# Changes to a minibinder against a Gordonia dehydratase

The target was a putative pterin-4-alpha-carbinolamine dehydratase from Gordonia.

Target sequence: MGDQHYTTLTEAQAAAQAPEGWFVGDGELSAGYRTGSMIKGLDFVNRVVIAAEAVNHHPDVELSYGVVGFTLSTHATGGLTTADVGLAQTIAEIAAARGLTPEPRNTA

Starting binder sequence: DIIIAILKLEAEDDDGDPLILIAILRYDKDDNLIGISAKFYDEDGNELEFDDDYTLRIPSDSLYEAYRAIDD

A model of the two together, with the target as the first chain:
């Protein structure tokens, strides 16, 4: 029973379920992680890609020196679903296991 | 045993130009990263220099290909 099953979320619902350091806006859920080097960034991206493949849901990734950024949305719905929040939570767990810190949030 | 992950990512550079990242990551049996190499190619297949100041964008659509092999 490991089939993909997505439930649409409002931005408010997604924000309430989002891990620390993740932001909701414009139908997207996003965060960055300080990895400290390109090598650590690639290691982190590889681990995230493996998790994303396991659930057949993938983030947009921005890889730069010292920081990896993730942006999630469900392209089929044009918005956010439980798959987006679920993967964000998994990314946060992978990050925490590796001692990675989310970027400071923007203040509104 | 050594676990080799080959990560092929369709990416874009800072200017939005397409490129392909191929990374080979080596892990020990305890899931520690013990080696990494990465190469970048333009859309014509020419190898590009890797730059630590470089920012890559890796879109979510079917651009993630990961292959895992166990070397012993």
């Amino acid at each position: 029973m490991g089939d993909q099953h997505y439930t649409t979320l409002t931005e408010a619902q997604a924000a309430a379920q989002a891990p620390e350091g993740w932001f909701v806006g414009d139908g997207e859920l996003s965060a960055g992680y300080r990895t400290g080097s390109m090598i650590k960034g690639l290691d982190f991206v590889n681990r995230v890609v493996i998790a994303a493949e396991a659930v057949n849901h993938h983030p947009d990734v921005e890889l730069s020196y010292g920081v990896v950024g993730f942006t999630l949305s469900t392209h089929a719905t044009g918005g956010l679903t439980t798959a987006d929040v679920g993967l964000a939570q998994t990314i946060a767990e992978i990050a925490a296991a590796r001692g990675l810190t989310p970027e400071p949030r923007n203040t509104a | 045993d050594i676990i080799i992950a080959i990560l092929k990512l369709e990416a874009e550079d800072d200017d939005g130009d397409p490129l392909i990242l191929i990374a080979i990551l080596r892990y020990d049996k305890d899931d520690n990263l013990i080696g990494i190499s990465a190469k970048f190619y333009d859309e014509d297949g020419n190898e590009l220099e890797f730059d630590d100041d470089y920012t890559l964008r890796i879109p979510s659509d079917s651009l993630y290909e990961a292959y895992r092999a166990i070397d012993d």

All structures and binding outcomes here were predicted by computer, not measured in an experiment.

## Round 1: L7→P, L21→I and D52→N

In the starting binder, L7 on the first strand lay against target N46 and V49, L21 on the second strand met target L42, and loop residue D52 rested on target Y65. With L7→P, L21→I and D52→N, the binder was predicted to grip the target far worse, and the starting design was kept.

The variant had no reliable bound position. Proline lacks the backbone NH used in strand pairing, so L7→P was a plausible cause, though it was not tested alone.

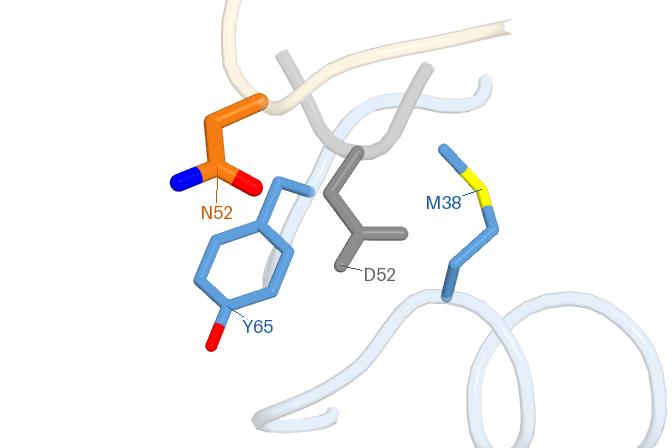
D52→N near target M38 and Y65, with the variant laid onto the earlier pose; the old side chain is gray, the new one orange and target residues blue. In every panel, a dashed line is a polar contact in that particular model; the description keeps to bonds found in a majority of the models.

## Round 2: Y27→D, S60→K and Y64→K

Binder Y27, on the second strand, hydrogen-bonded to target D43 and N46 and leaned on R47. In the binder's helix, S60 nestled against target H58, P59 and D60, hydrogen-bonding to the last, while binder Y64 touched target V49. The three changes made a far looser binder in the prediction and were dropped.

No convincing complex emerged. Aspartate probably could not replace tyrosine's reach and would have faced a like charge in target D43, while lysine may have been too long for the serine's niche.

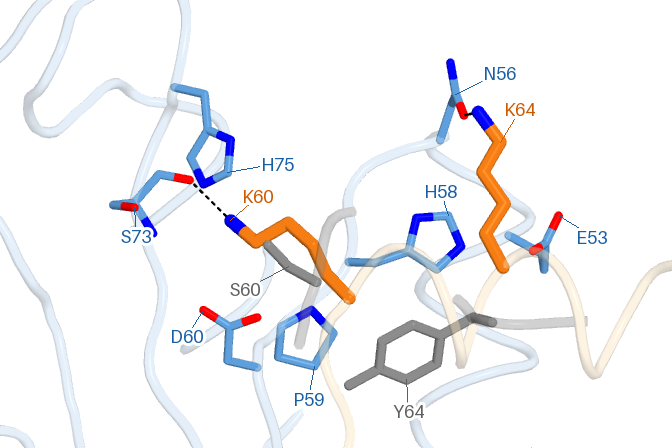
S60→K and Y64→K among target E53, N56, H58, P59, D60, S73 and H75.

## Round 3: L21→Y, L33→D and L56→I

Binder L21 touched target L42, and binder L33, in a loop, touched target D43. On the binder's fourth strand, L56 packed against target L63 and paired with it through the backbone. Introduced into the starting design, these changes produced a loss in predicted binding and were set aside.

The binder's placement was uncertain, so the cause was too. One possibility was repulsion from another carboxylate placed beside target D43.

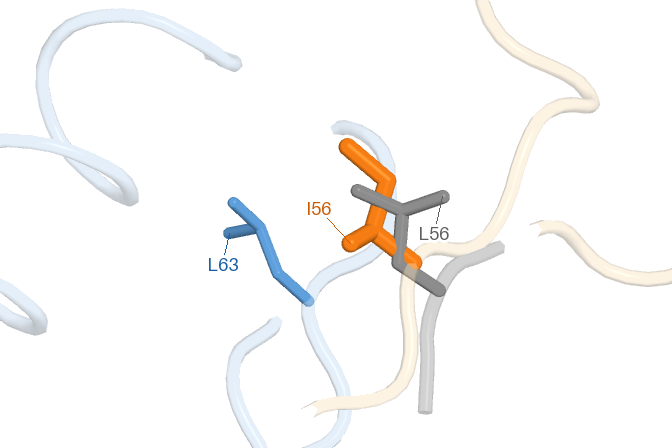
L56→I beside target L63.

## Round 4: A38→P and Y64→Q

Binder A38, on the third strand, only grazed target L42, and binder Y64 lay against target V49. Given A38→P and Y64→Q, binding was expected to improve, and this became the best design so far.

Binder P38 now packed against target L42. Binder Q64 hydrogen-bonded to target N56 and rested on H58, while binder R68 settled against target V49. The proline ring probably offered the leucine more nonpolar surface, and the glutamine amide suited a polar loop. Either change, or both, could have supplied the gain.

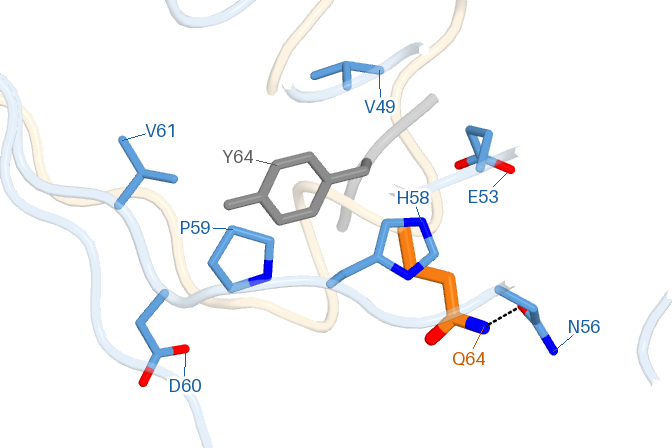
Y64→Q with target V49, E53, N56, H58, P59, D60 and V61.

## Round 5: L9→R, D52→N and L63→V

Binder L9, on the first strand, brushed target V45, and binder D52 touched target Y65. The binder's helical L63 sat among target V49, P59 and V61. The predicted consequence of these changes for complex formation was a large loss, so none was kept.

The variant could not be placed with confidence. Arginine may have brought an unpartnered charge to a nonpolar patch. D52→N had now appeared in two poor variants, but never by itself.

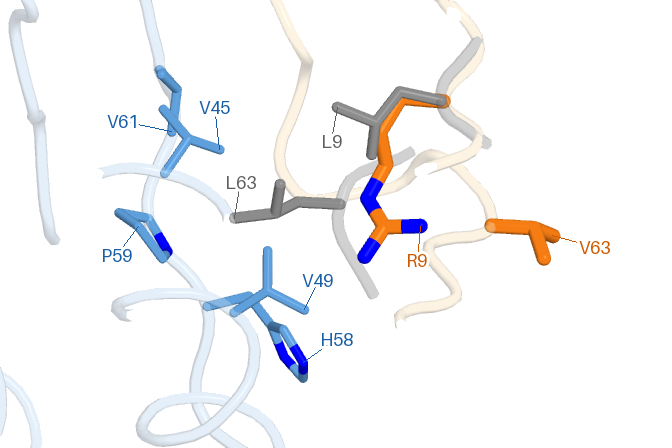
L63→V and L9→R near target V45, V49, H58, P59 and V61, with the variant laid onto the earlier pose.

## Round 6: L63→E, Q64→K and A69→S

Binder L63 again started among target V49, P59 and V61, and binder Q64 engaged target N56 and H58. A69, on the binder's fifth strand, had no lasting target contact. With all three changed, the modelled binder gripped the target about the same, and the round 4 design stayed.

Binder E63 made no steady contact, and neither did S69. Binder K64 lay against target V49 and H58 without the bond to N56. Binder Y27 gained packing against target D43, and binder D31 gained a backbone hydrogen bond with target R98, while binder R68 left target V49 and neared the like-charged R47. Gains may have offset losses. This tolerance at binder position 63 also hinted that L63→V was not the main problem in round 5.

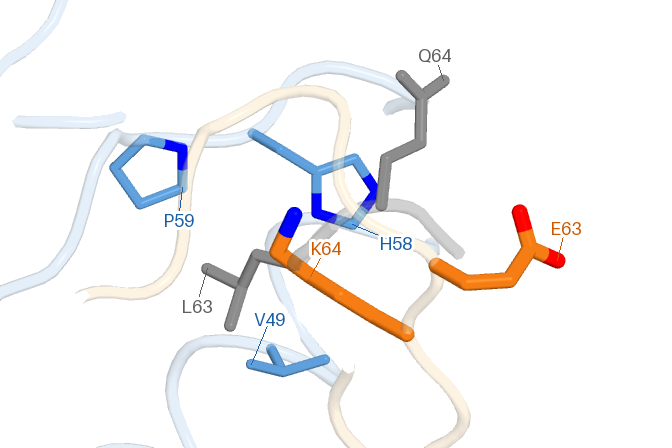
Q64→K and L63→E near target V49, H58 and P59, with the old binder laid onto the new pose.

## Round 7: L21→M

Binder L21 rested on L42 of the target helix. Relative to the best design so far, L21→M alone was predicted to make a looser binder, and leucine was retained.

Methionine still touched target L42, so the contacts did not explain the loss. Its flexible, unbranched chain may have fitted less snugly or cost more to hold still.

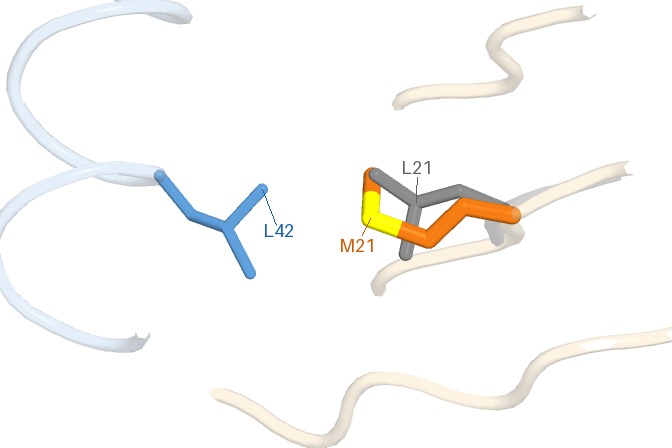
L21→M against target L42.

## Round 8: L7→S and S60→D

Binder L7 lay against target N46, while binder S60 touched target H58 and P59 and hydrogen-bonded to target D60. Introduced into the best design so far, L7→S and S60→D produced a large loss in computed binding and were discarded.

No dependable pose remained. Serine at binder position 7 would have removed nonpolar bulk, and the new aspartate would have faced the target's own D60. Either could have been costly.

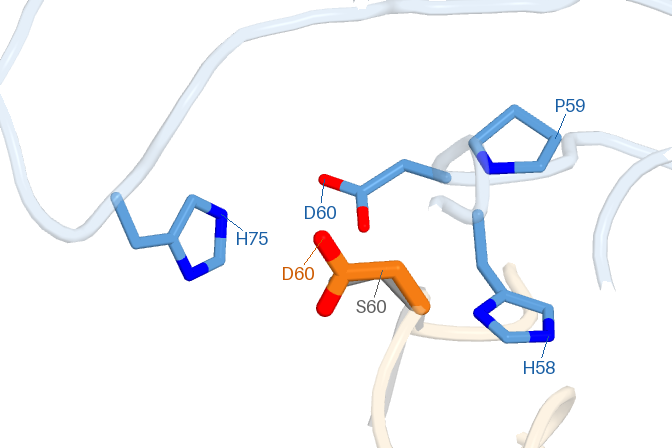
Binder S60→D beside target H58, P59, D60 and H75.

## Round 9: L7→Q, D52→V and T55→I

Binder L7 touched target N46, and binder D52 touched target Y65. Binder loop residue T55 lay across target E62 and S64, hydrogen-bonding to the serine. Given these three changes, binding was expected to be greatly diminished, and the round 4 design stood.

Again the complex was poorly defined. Every variant replacing binder L7 or D52 had fared badly, which suggested that they mattered, although other changes always came along.

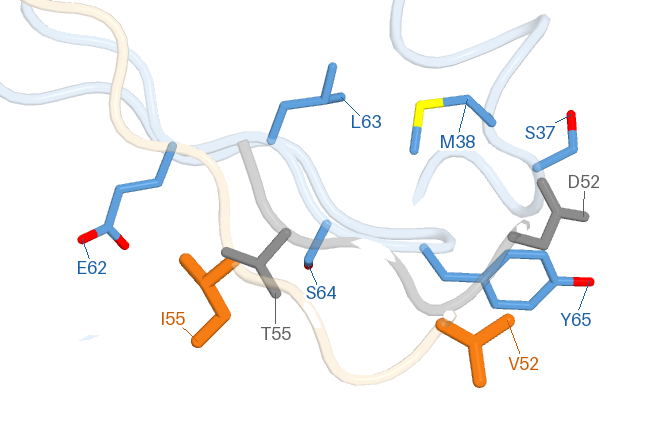
T55→I and D52→V with target S37, M38, E62, L63, S64 and Y65.

## Round 10: T55→W and R57→K

Binder T55 contacted target E62 and S64, and R57 on the binder's fourth strand formed a salt bridge with target E62. For predicted complex formation, T55→W and R57→K made no real difference, and they were not carried forward.

Binder W55 covered the same target residues without the hydrogen bond, binder K57 only skimmed target V61 and E62, and binder R68 lost touch with target V49. The hydrogen bond and salt bridge seemed dispensable, unless tryptophan's broad surface made up for them.

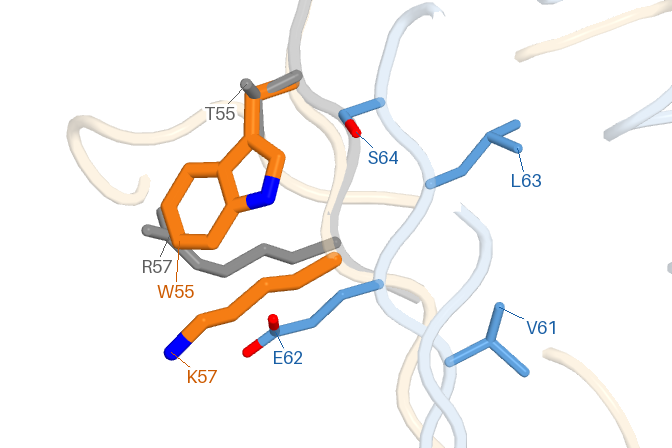
T55→W and R57→K along target V61, E62, L63 and S64.

## Round 11: I36→A

I36, on the binder's third strand, pressed against target I39 and L42. With I36→A, the binder was predicted to grip the target far better, making it the best design so far.

Binder A36 kept only the contact with target I39, but binder A23 and L25 now reached target L42, and binder Y27 packed against target D43. The bulky isoleucine had probably propped the sheet away from the target helix. Trimming one side chain apparently let its neighbors settle closer.

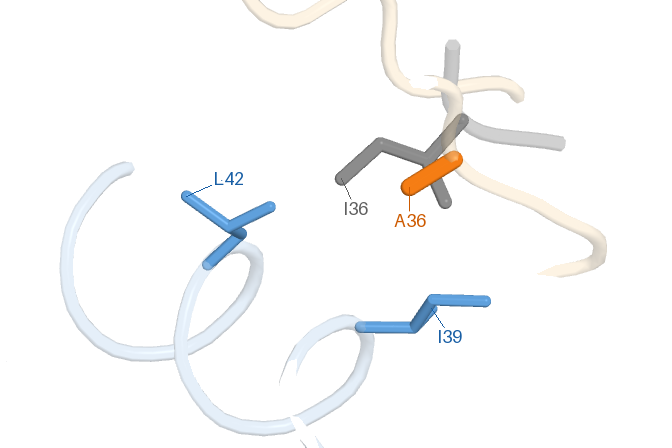
I36→A facing target I39 and L42.

## Round 12: A5→S, K39→Y and Y67→T

A5, on the binder's first strand, scarcely reached target N46. Binder K39 and Y67, on the third and fifth strands, had no consistent target contact. These changes made a tighter binder in the prediction, and all three were carried forward.

Binder S5 hydrogen-bonded to target N46, and binder Y27 gained packing against target R47. Binder Y39 and T67 stayed off the interface. A small hydroxyl meeting the asparagine amide was the most direct explanation, though indirect help from the other changes remained possible.

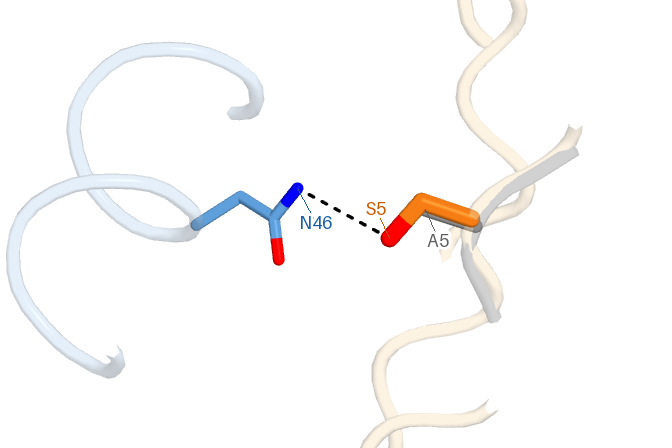
A5→S next to target N46.

## Round 13: A66→T

Binder A66, in the loop after the helix, lightly touched target V49. Introduced into the best design so far, A66→T produced a large loss in predicted binding, so alanine stayed.

Binder T66 packed against target V49, and binder E65 reached target E53. However, binder Q64 lost target N56 and H58, and binder R68 lost its hydrogen bond to target N46. Threonine branches close to the backbone and probably shifted this segment, costing more than the new contacts returned.

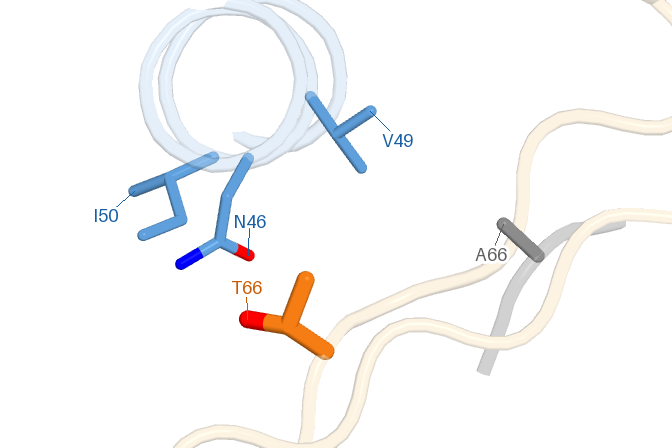
A66→T near target N46, V49 and I50, with the old binder laid onto the new pose.

## Round 14: D17→N, F40→W and A66→T

Binder D17, on the second strand, had no steady target partner. Binder F40, on the third, grazed target M38, and binder A66 grazed target V49. Given these changes, the expected binding was far weaker, and the round 12 design remained.

Neither binder N17 nor W40 held a target contact. Binder T66 again met target V49 and binder S60 gained packing against target D60, but binder Q64 lost its bond to target N56, and binder R68 lost target N46 and V49. Judging by round 13, A66→T was probably enough to explain the result.

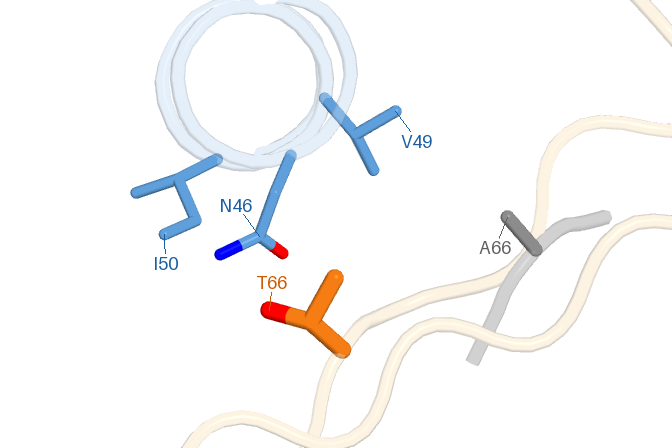
A66→T in this variant beside target N46, V49 and I50, with the old binder laid onto the new pose.

## Round 15: L48→I

Binder L48 sat in a loop without regular target contact. The computed effect of L48→I on complex formation was essentially nil, and the change was not adopted.

Isoleucine made no steady contact either, so this swap of similar side chains probably left the interface undisturbed.

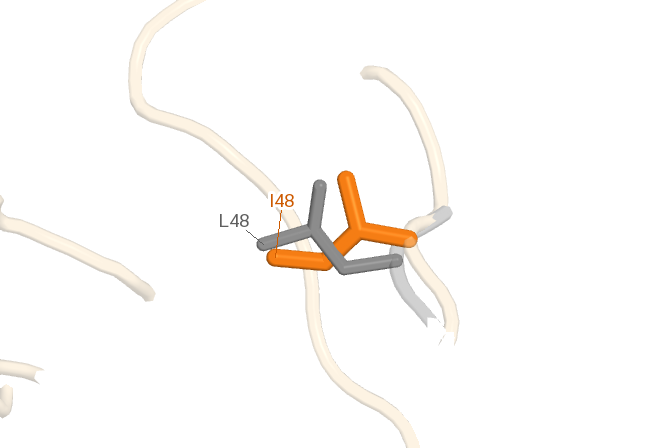
L48→I, with no target residue close enough to draw.

## Round 16: L33→F and A66→T

Binder L33 lay against target I39 and D43, and binder A66 just brushed target V49. With L33→F and A66→T, the modelled binder gripped the target far worse, and neither was kept.

Binder F33 retained leucine's partners, and binder P38 gained target I39. Binder T66 only skimmed target N46 and V49, yet binder Q64 and R68 lost the same contacts as in round 14. This pointed to a disturbed binder loop more than simple crowding of target V49. The effect of phenylalanine could not be separated out.

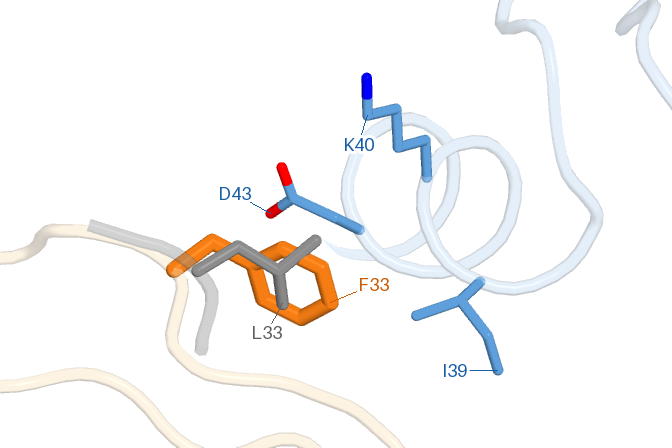
L33→F near target I39, K40 and D43.

## The resulting design

The best design overall came from round 12 and carried A5→S, I36→A, A38→P, K39→Y, Y64→Q and Y67→T. Its predicted binding was far better than that of the starting design.

Final binder sequence: DIIISILKLEAEDDDGDPLILIAILRYDKDDNLIGASPYFYDEDGNELEFDDDYTLRIPSDSLQEATRAIDD

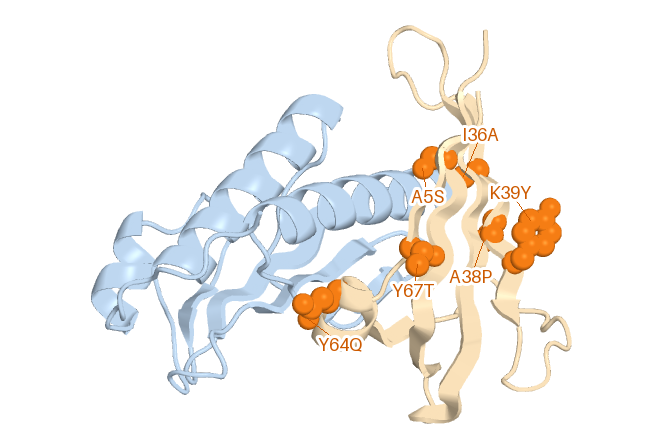
The whole final complex, with the target pale blue, the binder pale orange and side chains that differ from the start as orange spheres.

## What this target wants from a binder

The predictions favored a sheet lying close against the target helix. Nonpolar binder L21, A23, L25 and P38 gathered around target L42, with leucine preferred to methionine at 21. A small side chain at binder position 36 gave the clearest single gain. Farther along the helix, binder L7 covered target N46 and V49, the hydroxyl-bearing binder S5 and Y27 hydrogen-bonded to target N46, and binder D31 paired its charge with target R47.

At the target's strand edge, the favored design kept backbone pairing from binder L56 and I58 to target L63 and V61, with binder D52 against target Y65. Small, polar binder S60 fitted beside target D60. Alanine at binder position 66 appeared to let binder Q64 and R68 hydrogen-bond to target N56 and N46, respectively. Binder positions 48, 55, 57, 63, 64 and 69 tolerated at least some substitution.

The predictions argued most clearly against threonine at binder position 66 and isoleucine's bulk at 36. Less certainly, because the changes came in groups, they disfavored replacing binder L7, Y27 or D52, putting a charge at binder positions 9 or 60, and placing acidic side chains near target D43.